# Mutational analysis of a nanobody against a gammaproteobacterial phosphotransferase

The target is a phosphotransferase from Gammaproteobacteria.

Target sequence: MCLLEAVLAWDEQTIRCTTDSHRDPRNPLRSDERLSALHLCEYGAQAMAVHGGLLARLEHGGTAAPGMLAALREVEFAVERIDDIEGPLTVVAHKKIVGPTGWLYEFEVAAGARWLARGRVSVIRP

Starting nanobody, numbered sequentially along the chain: QVQLVESGGGLVQAGGSLRLSCAASESISKFLAVGWFRQAPGPEREFVATINSNERGTYYRNSVKGRFTISRDNAKNTVYLQMNNMKPEDTAVYYCAALTIKFGGEPEFKFYWGQGTQVTVSS

Here is the predicted structure of the unmutated complex.
């Protein structure tokens, strides 16, 4: 299930994506018509996966195997639910280089200037 | 469907310059990225440079940074690669490529490729 709808910008280190899927009443992550802010971790992880997939395809001439997610860490939320947040979400992932066998992404999710979540995702190269 | 047509290839002396053009049959702003790959004799195309959908984001292979500049003209649906201070190792067939992403189920990437244009750098 892809929660993102478009890529707004990217470079070697960063990707910025956008979506309105949090307001879609058919969103399968809803429970009792509400969408928990905990699902913003999946938004962050998907932005990272898009960025990693994009870079890998460029580096390997149009083909690539994706990296492996290892852990979510240091996740913080400013809200408890997101189904009622107006306007699109912006999901930003920043690639960091940590070591030879893997790397770290930091992600942030916002609605306009309103910060909603941030966290870190570790990736291991298989 | 999507057509990409390269031009500007040819023979150049080491240290010289060439400018490649890639004309697209559709608006280049609709692609996630448009850019250049190259293939010397050998099995794989290697990445050279891309310019993303907002034209302020560029991404270069390390070996061409500072020597090559990618740019675009949205009104002409054309992407350019300015290649300066060229070296014999830049000799290759250069391909224009456009990359799309489709969201829905899993994210799906698709490349569209041009026919290629030969660039030869003599020592």
């Amino acid at each position: 299930m892809c929660l993102l709808e478009a890529v707004l910008a990217w470079d070697e280190q960063t990707i910025r994506c956008t979506t309105d899927s949090h307001r879609d009443p058919r969103n399968p992550l809803r429970s009792d018509e509400r969408l928990s802010a905990l699902h913003l971790c999946e938004y962050g992880a998907q932005a990272m996966a898009v960025h990693g997939g994009l870079l890998a395809r460029l580096e390997h001439g149009g083909t690539a195997a994706p990296g492996m997610l290892a852990a979510l860490r240091e996740v913080e939320f400013a809200v408890e639910r997101i189904d009622d947040i107006e306007g699109p979400l912006t999901v930003v992932a920043h690639k960091k280089i940590v070591g030879p066998t893997g790397w770290l992404y930091e992600f942030e999710v916002a609605a306009g200037a309103r910060w909603l979540a941030r966290g870190r995702v570790s990736v291991i190269r298989p | 469907q999507v057509q990409l047509v390269e031009s500007g290839g040819g023979l150049v002396q080491a240290g010289g310059s060439l400018r490649l053009s890639c004309a697209a049959s559709e608006s280049i702003s609709k692609f996630l990225a448009v850019g250049w790959f190259r293939q010397a004799p050998g099995p794989e195309r290697e990445f050279v440079a891309t310019i993303n959908s907002n034209e302020r984001g560029t991404y270069y292979r390390n070996s061409v940074k500072g020597r090559f500049t990618i740019s675009r003209d949205n009104a002409k649906n054309t992407v350019y690669l300015q290649m300066n201070n060229m070296k014999p190792e830049d000799t290759a067939v250069y391909y224009c490529a456009a990359l799309t992403i489709k969201f829905g189920g899993e994210p799906e990437f698709k490349f569209y490729w041009g026919q290629g244009t030969q660039v030869t750098v003599s020592s």

All structures and outcomes described here are computed predictions, and none rests on measurement.

## 1. G104F/F109Q

Once G104F/F109Q is introduced, the predicted interaction weakens sharply. In the starting binder, F109 of CDR3 rests against the target's helical residues G53, L54 and R57, while G104 only grazes target C2. The variant cannot be placed reliably, so the lost aromatic ring and the bulk replacing glycine are both possible causes. The starting sequence remains the working design.

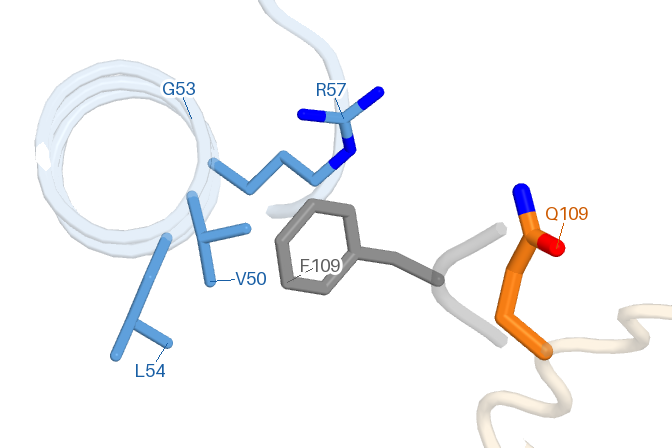
F109Q laid onto the earlier pose, with the old side chain gray, the new one orange, and target V50, G53, L54 and R57 blue. In every panel, a dashed line is a polar contact in that particular model; a bond that most other predictions lack is treated as absent in the text.

## 2. P107I/F111Y

The change P107I/F111Y loosens the binder's modelled hold and is discarded. Like proline, I107 touches target C2 and V50. Y111 gains a hydrogen bond to the backbone of target R57 but leaves G62. Elsewhere, binder A33 loses target W10 and framework F37 loses target L58 and G61, which may outweigh the gains.

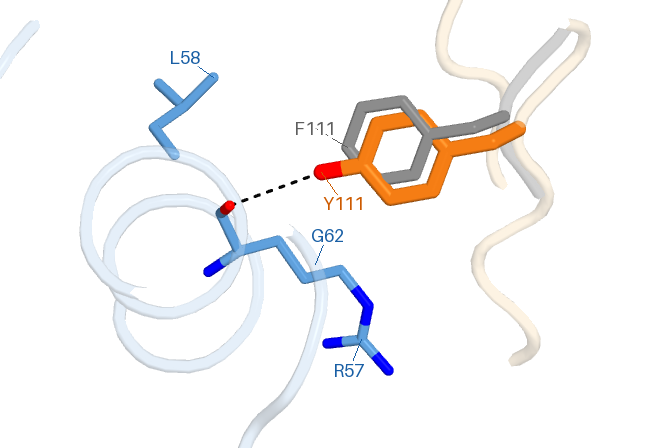
F111Y beside target R57, L58 and G62.

## 3. N52R/Y59R

Adding N52R/Y59R should leave binding about the same. In CDR2, R52 keeps the hydrogen bond to the backbone of target W10 and also reaches D11. R59 gives up the tyrosine's packing against target W10, L55 and L58 for salt bridges with E12 and E59. Charge pairing may roughly repay the lost nonpolar contact, and the working design is unchanged.

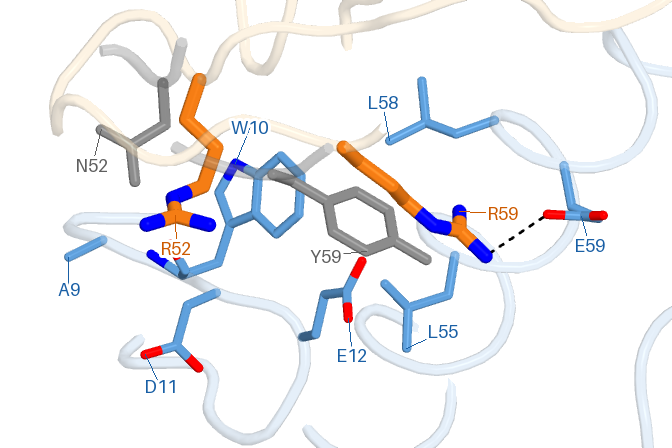
Y59R and N52R with target W10, D11, E12, L55, L58 and E59.

## 4. Y59N/F109L

For Y59N/F109L, the call is worse predicted binding. The short N59 loses target L55 and L58 and scarcely reaches W10 and E12, while L109 keeps target G53 and L54 but loses R57. Both replacements cover less of the target helix than the aromatic rings do, a plausible source of the decline. Neither is retained.

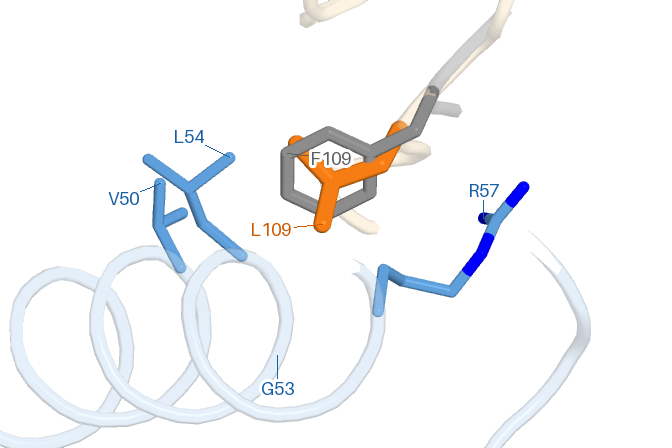
F109L against target V50, G53, L54 and R57.

## 5. N52M/F103V

Against this target, N52M/F103V is computed to be strongly unfavorable, yields no dependable complex and is rejected. Methionine cannot reproduce the asparagine side chain's hydrogen bond to the backbone of target W10. Valine is probably too short for the surface that binder F103 covers, target C2 and L4 through V7. Either mutation could be responsible.

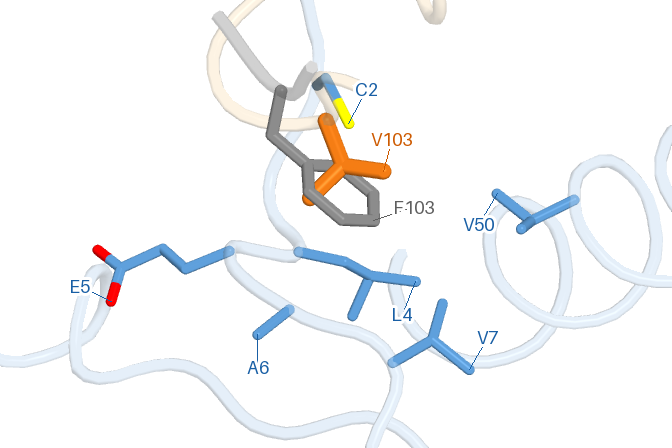
F103V near target C2, L4, E5, A6 and V7.

## 6. N52Y/Y59E

Engineered into the working design, N52Y/Y59E greatly loosens predicted binding and is dropped. With no trustworthy pose, the explanation is conjectural. Tyrosine may crowd the site beside target W10, while glutamate removes an aromatic ring and would bring negative charge near the target's E12 and E59.

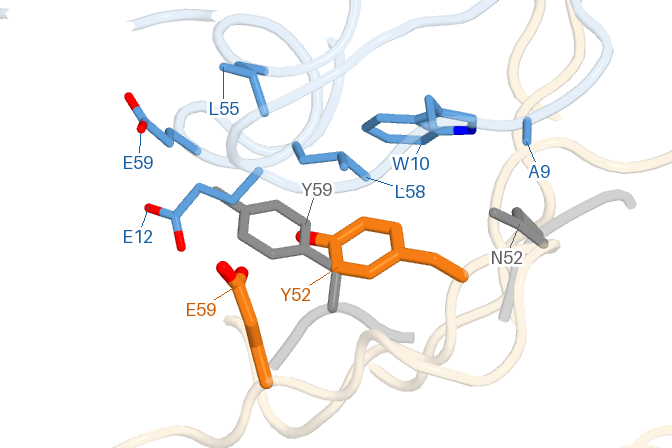
N52Y and Y59E with target W10, E12, L55, L58 and E59.

## 7. L32Q/F109D

Once L32Q/F109D is introduced, the computed interaction weakens severely, and no reliable arrangement emerges. In the working design, L32 of CDR1 lies against target V7, W10 and L54, and binder F109 also covers L54. Polar and charged replacements presumably suit this hydrophobic patch poorly, and both are set aside.

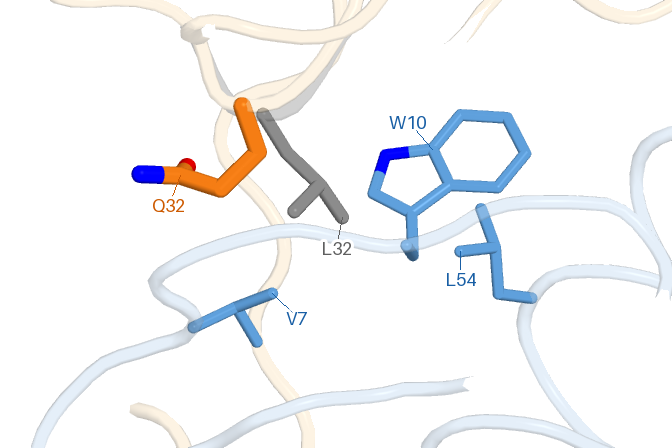
L32Q laid onto the earlier pose, with target V7, W10 and L54.

## 8. L32I/T50I

With L32I/T50I, the predicted hold is neither appreciably tighter nor looser. I32 preserves the backbone hydrogen bond to target W10 and the contacts with V7 and L54, but stops packing against W10. Binder I50 settles against target W10 and L58, which threonine only brushes, while binder I101 loses target V50. These shifts may cancel, and the pair is not adopted.

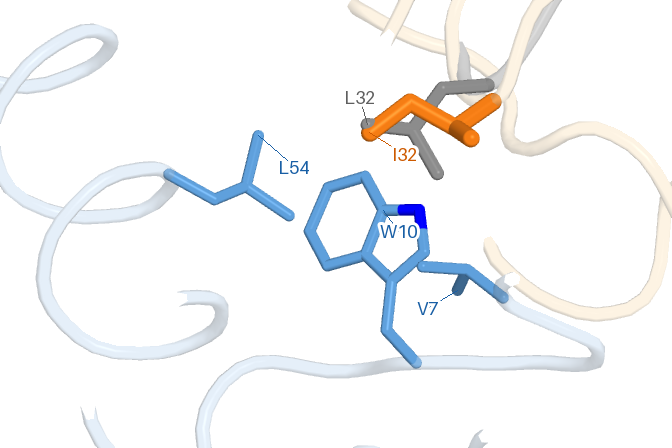
L32I beside target V7, W10 and L54.

## 9. F103L/G105R

Adding F103L/G105R should make binding tighter. L103 retains target L4, E5 and A6, exchanging C2 and V7 for V50. R105 trades the glycine's backbone hydrogen bond to target C2 for a salt bridge with E42, and binder P107 shifts from target C2 to A49. The new charge pair may anchor CDR3, although neither mutation is tested alone. This becomes the working design.

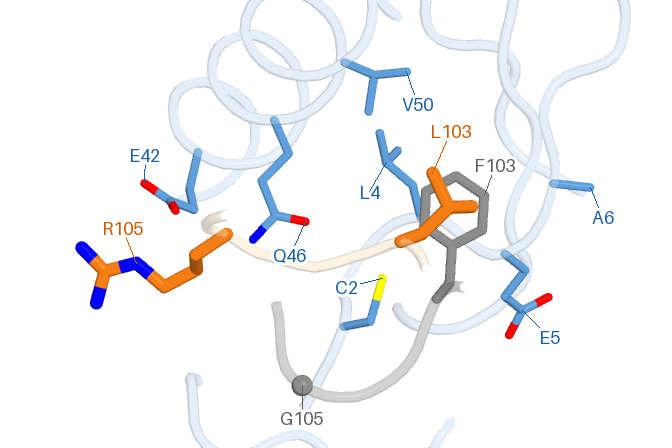
F103L and G105R with target C2, L4, E5, A6, E42 and V50.

## 10. N52D/I101P

The prediction for N52D/I101P is far worse binding, with no credible pose, and the pair is discarded. Proline removes the isoleucine that touches target V50 and restricts the backbone, which could distort CDR3. Aspartate adds a charge where binder N52 bonds to the backbone of target W10. This design alone cannot separate the two effects.

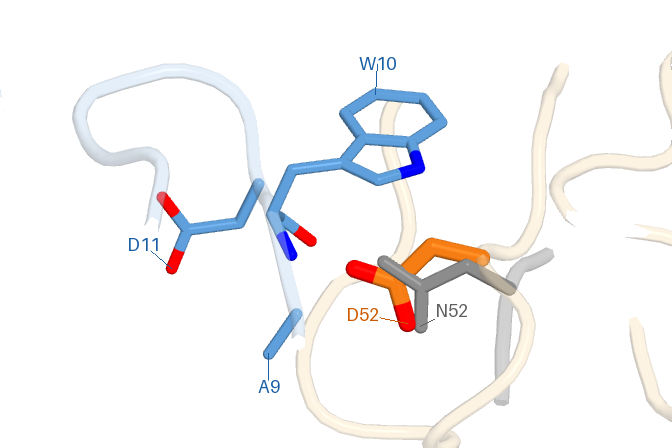
N52D laid onto the earlier pose, with target A9, W10 and D11.

## 11. L32M/L103I

L32M/L103I is modelled as unfavorable for this target and is not kept. M32 still touches target W10 and L54 but loses V7 and the backbone hydrogen bond to W10. I103 keeps target L4 and A6 and gains C2, at the expense of E5 and V50. Since both positions stay hydrophobic, side-chain shape seems to matter at one or both.

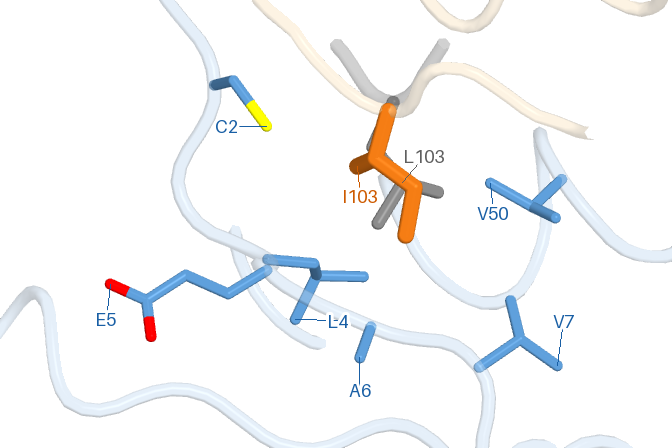
L103I among target C2, L4, E5, A6 and V50.

## 12. P107F/F111E

Built into the working design, P107F/F111E is expected to loosen binding greatly and is rejected. F107 reaches the same target residues as proline, A49 and V50. E111 forms a salt bridge with target R57 but forfeits the ring's packing against R57, L58 and G62, and binder F37 and Y59 lose target L58 and L55, respectively. The charge pair apparently cannot offset lost packing, the loss of proline's rigidity, or both.

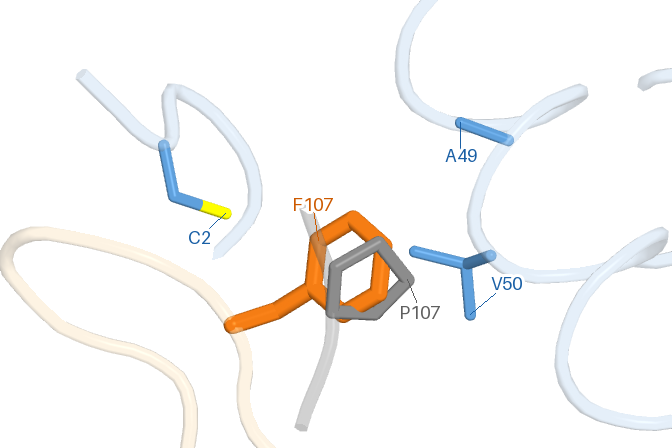
P107F beside target C2, A49 and V50.

## 13. G104L/F111I

With G104L/F111I introduced, the modelled interaction weakens drastically, so the working design stands. L104 adds bulk yet only skims target C2, and I111 keeps target R57 and G62 but loses L58. The salt bridge between binder K65 and target E12 also disappears. These changes do not clearly explain so large a decline, and the loop may depend on glycine's conformational freedom.

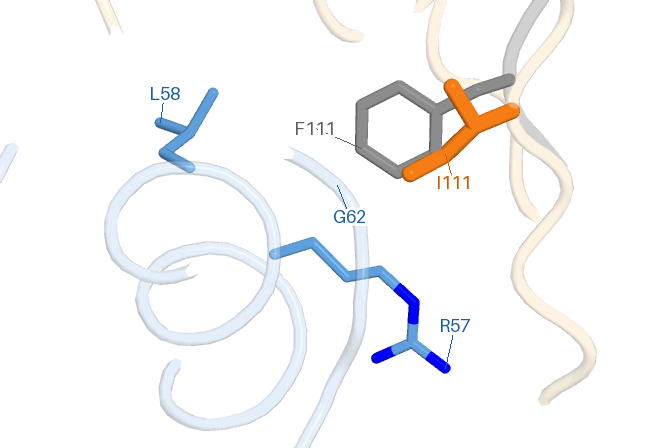
F111I against target R57, L58 and G62.

## 14. N52D/L99I

The change N52D/L99I tightens the binder's predicted hold. D52 keeps the interactions with target W10 and adds another hydrogen bond to it, while I99 packs against target L54, which leucine hardly reaches. Binder T58 also gains a backbone hydrogen bond with target E12. Both mutations enter the working design, with the credit unresolved. The tolerance of D52 here suggests that I101P is the main liability in design 10.

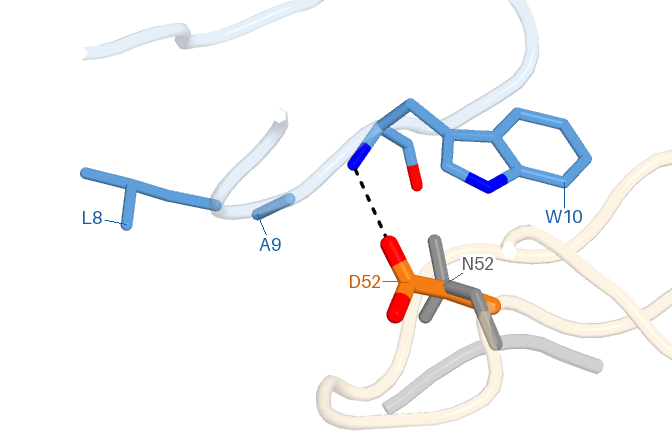
N52D with target L8, A9 and W10.

## 15. L32I/N54S

Adding L32I/N54S should make binding tighter. I32 preserves the packing against target V7 and L54 and the backbone hydrogen bond to W10. Binder S54 now touches target A9, in place of binder E55, whereas asparagine makes no lasting contact. The smaller serine may fit better against this strand, but its effect is not isolated. Both mutations are carried forward.

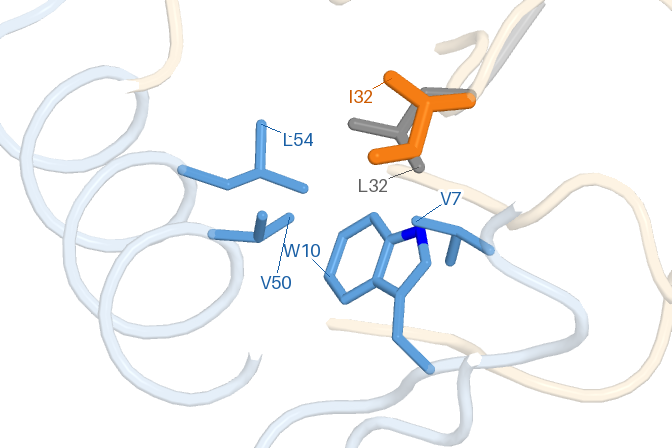
L32I among target V7, W10, V50 and L54.

## 16. D52N/F109I

For D52N/F109I, the call is far worse predicted binding, and neither mutation is kept. N52 makes the same contacts with target W10 as D52, whose additional hydrogen bond is already absent from the working design. I109 retains target G53 and L54 and forms a backbone hydrogen bond to R57, but no longer packs against V50 or R57. Because earlier working designs accommodate N52, the lost ring is the likelier cause, though the reversion may contribute.

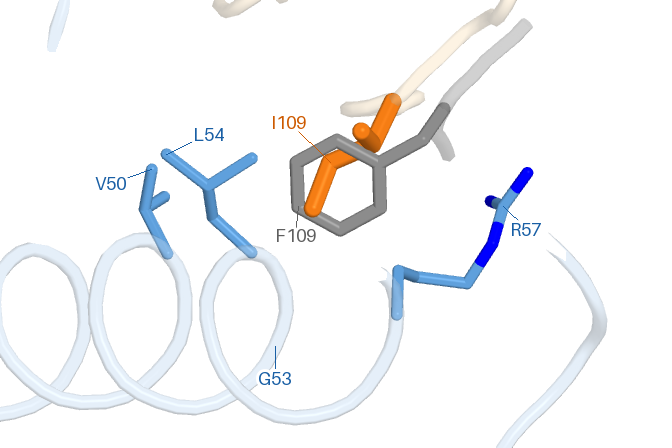
F109I against target V50, G53, L54 and R57.

## The resulting binder and the target's preferences

Design 15 is the best overall. It carries L32I/N52D/N54S/L99I/F103L/G105R, has a confidently modelled interface and is predicted to bind far better than the starting nanobody.

Final sequence: QVQLVESGGGLVQAGGSLRLSCAASESISKFIAVGWFRQAPGPEREFVATIDSSERGTYYRNSVKGRFTISRDNAKNTVYLQMNNMKPEDTAVYYCAAITIKLGREPEFKFYWGQGTQVTVSS

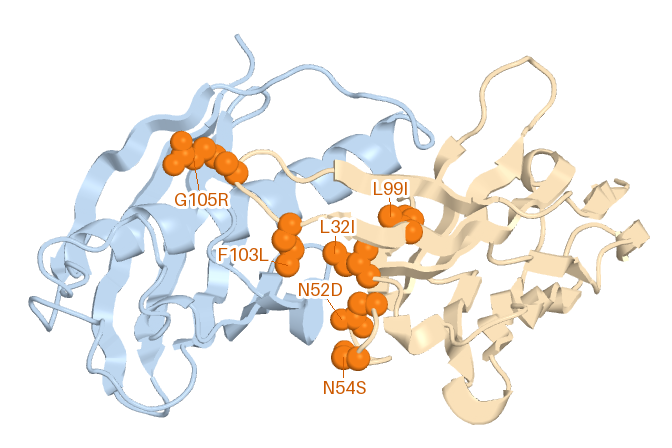
The final complex, with the target pale blue, the binder pale orange and side chains that differ from the start as orange spheres.

The predictions favor broad nonpolar coverage of the target's helical surface from A49 to L58. The binder supplies this through aromatic F109 and F111, supported by I99, I101, P107 and framework F37 and F47. At binder position 59, tyrosine both covers target L55 and L58 and hydrogen-bonds to E59, while arginine appears tolerable alongside R52.

Along the target's N-terminal strand, the favored binder has isoleucine or leucine at 32, leucine at 103, a small serine at 54 and a residue at 52 that hydrogen-bonds to target W10, aspartate in the best design. Positive charges at binder R105 and K65 pair with target E42 and E12, respectively.

Because every mutation comes with a partner, the cautions about single positions are inferences. The predictions argue against replacing the phenylalanines at binder 109 and 111, even for a new polar bond, and against bulk at 104, proline at 101, β-branched residues at 103, glutamine or methionine at 32, and short polar or acidic residues at 59.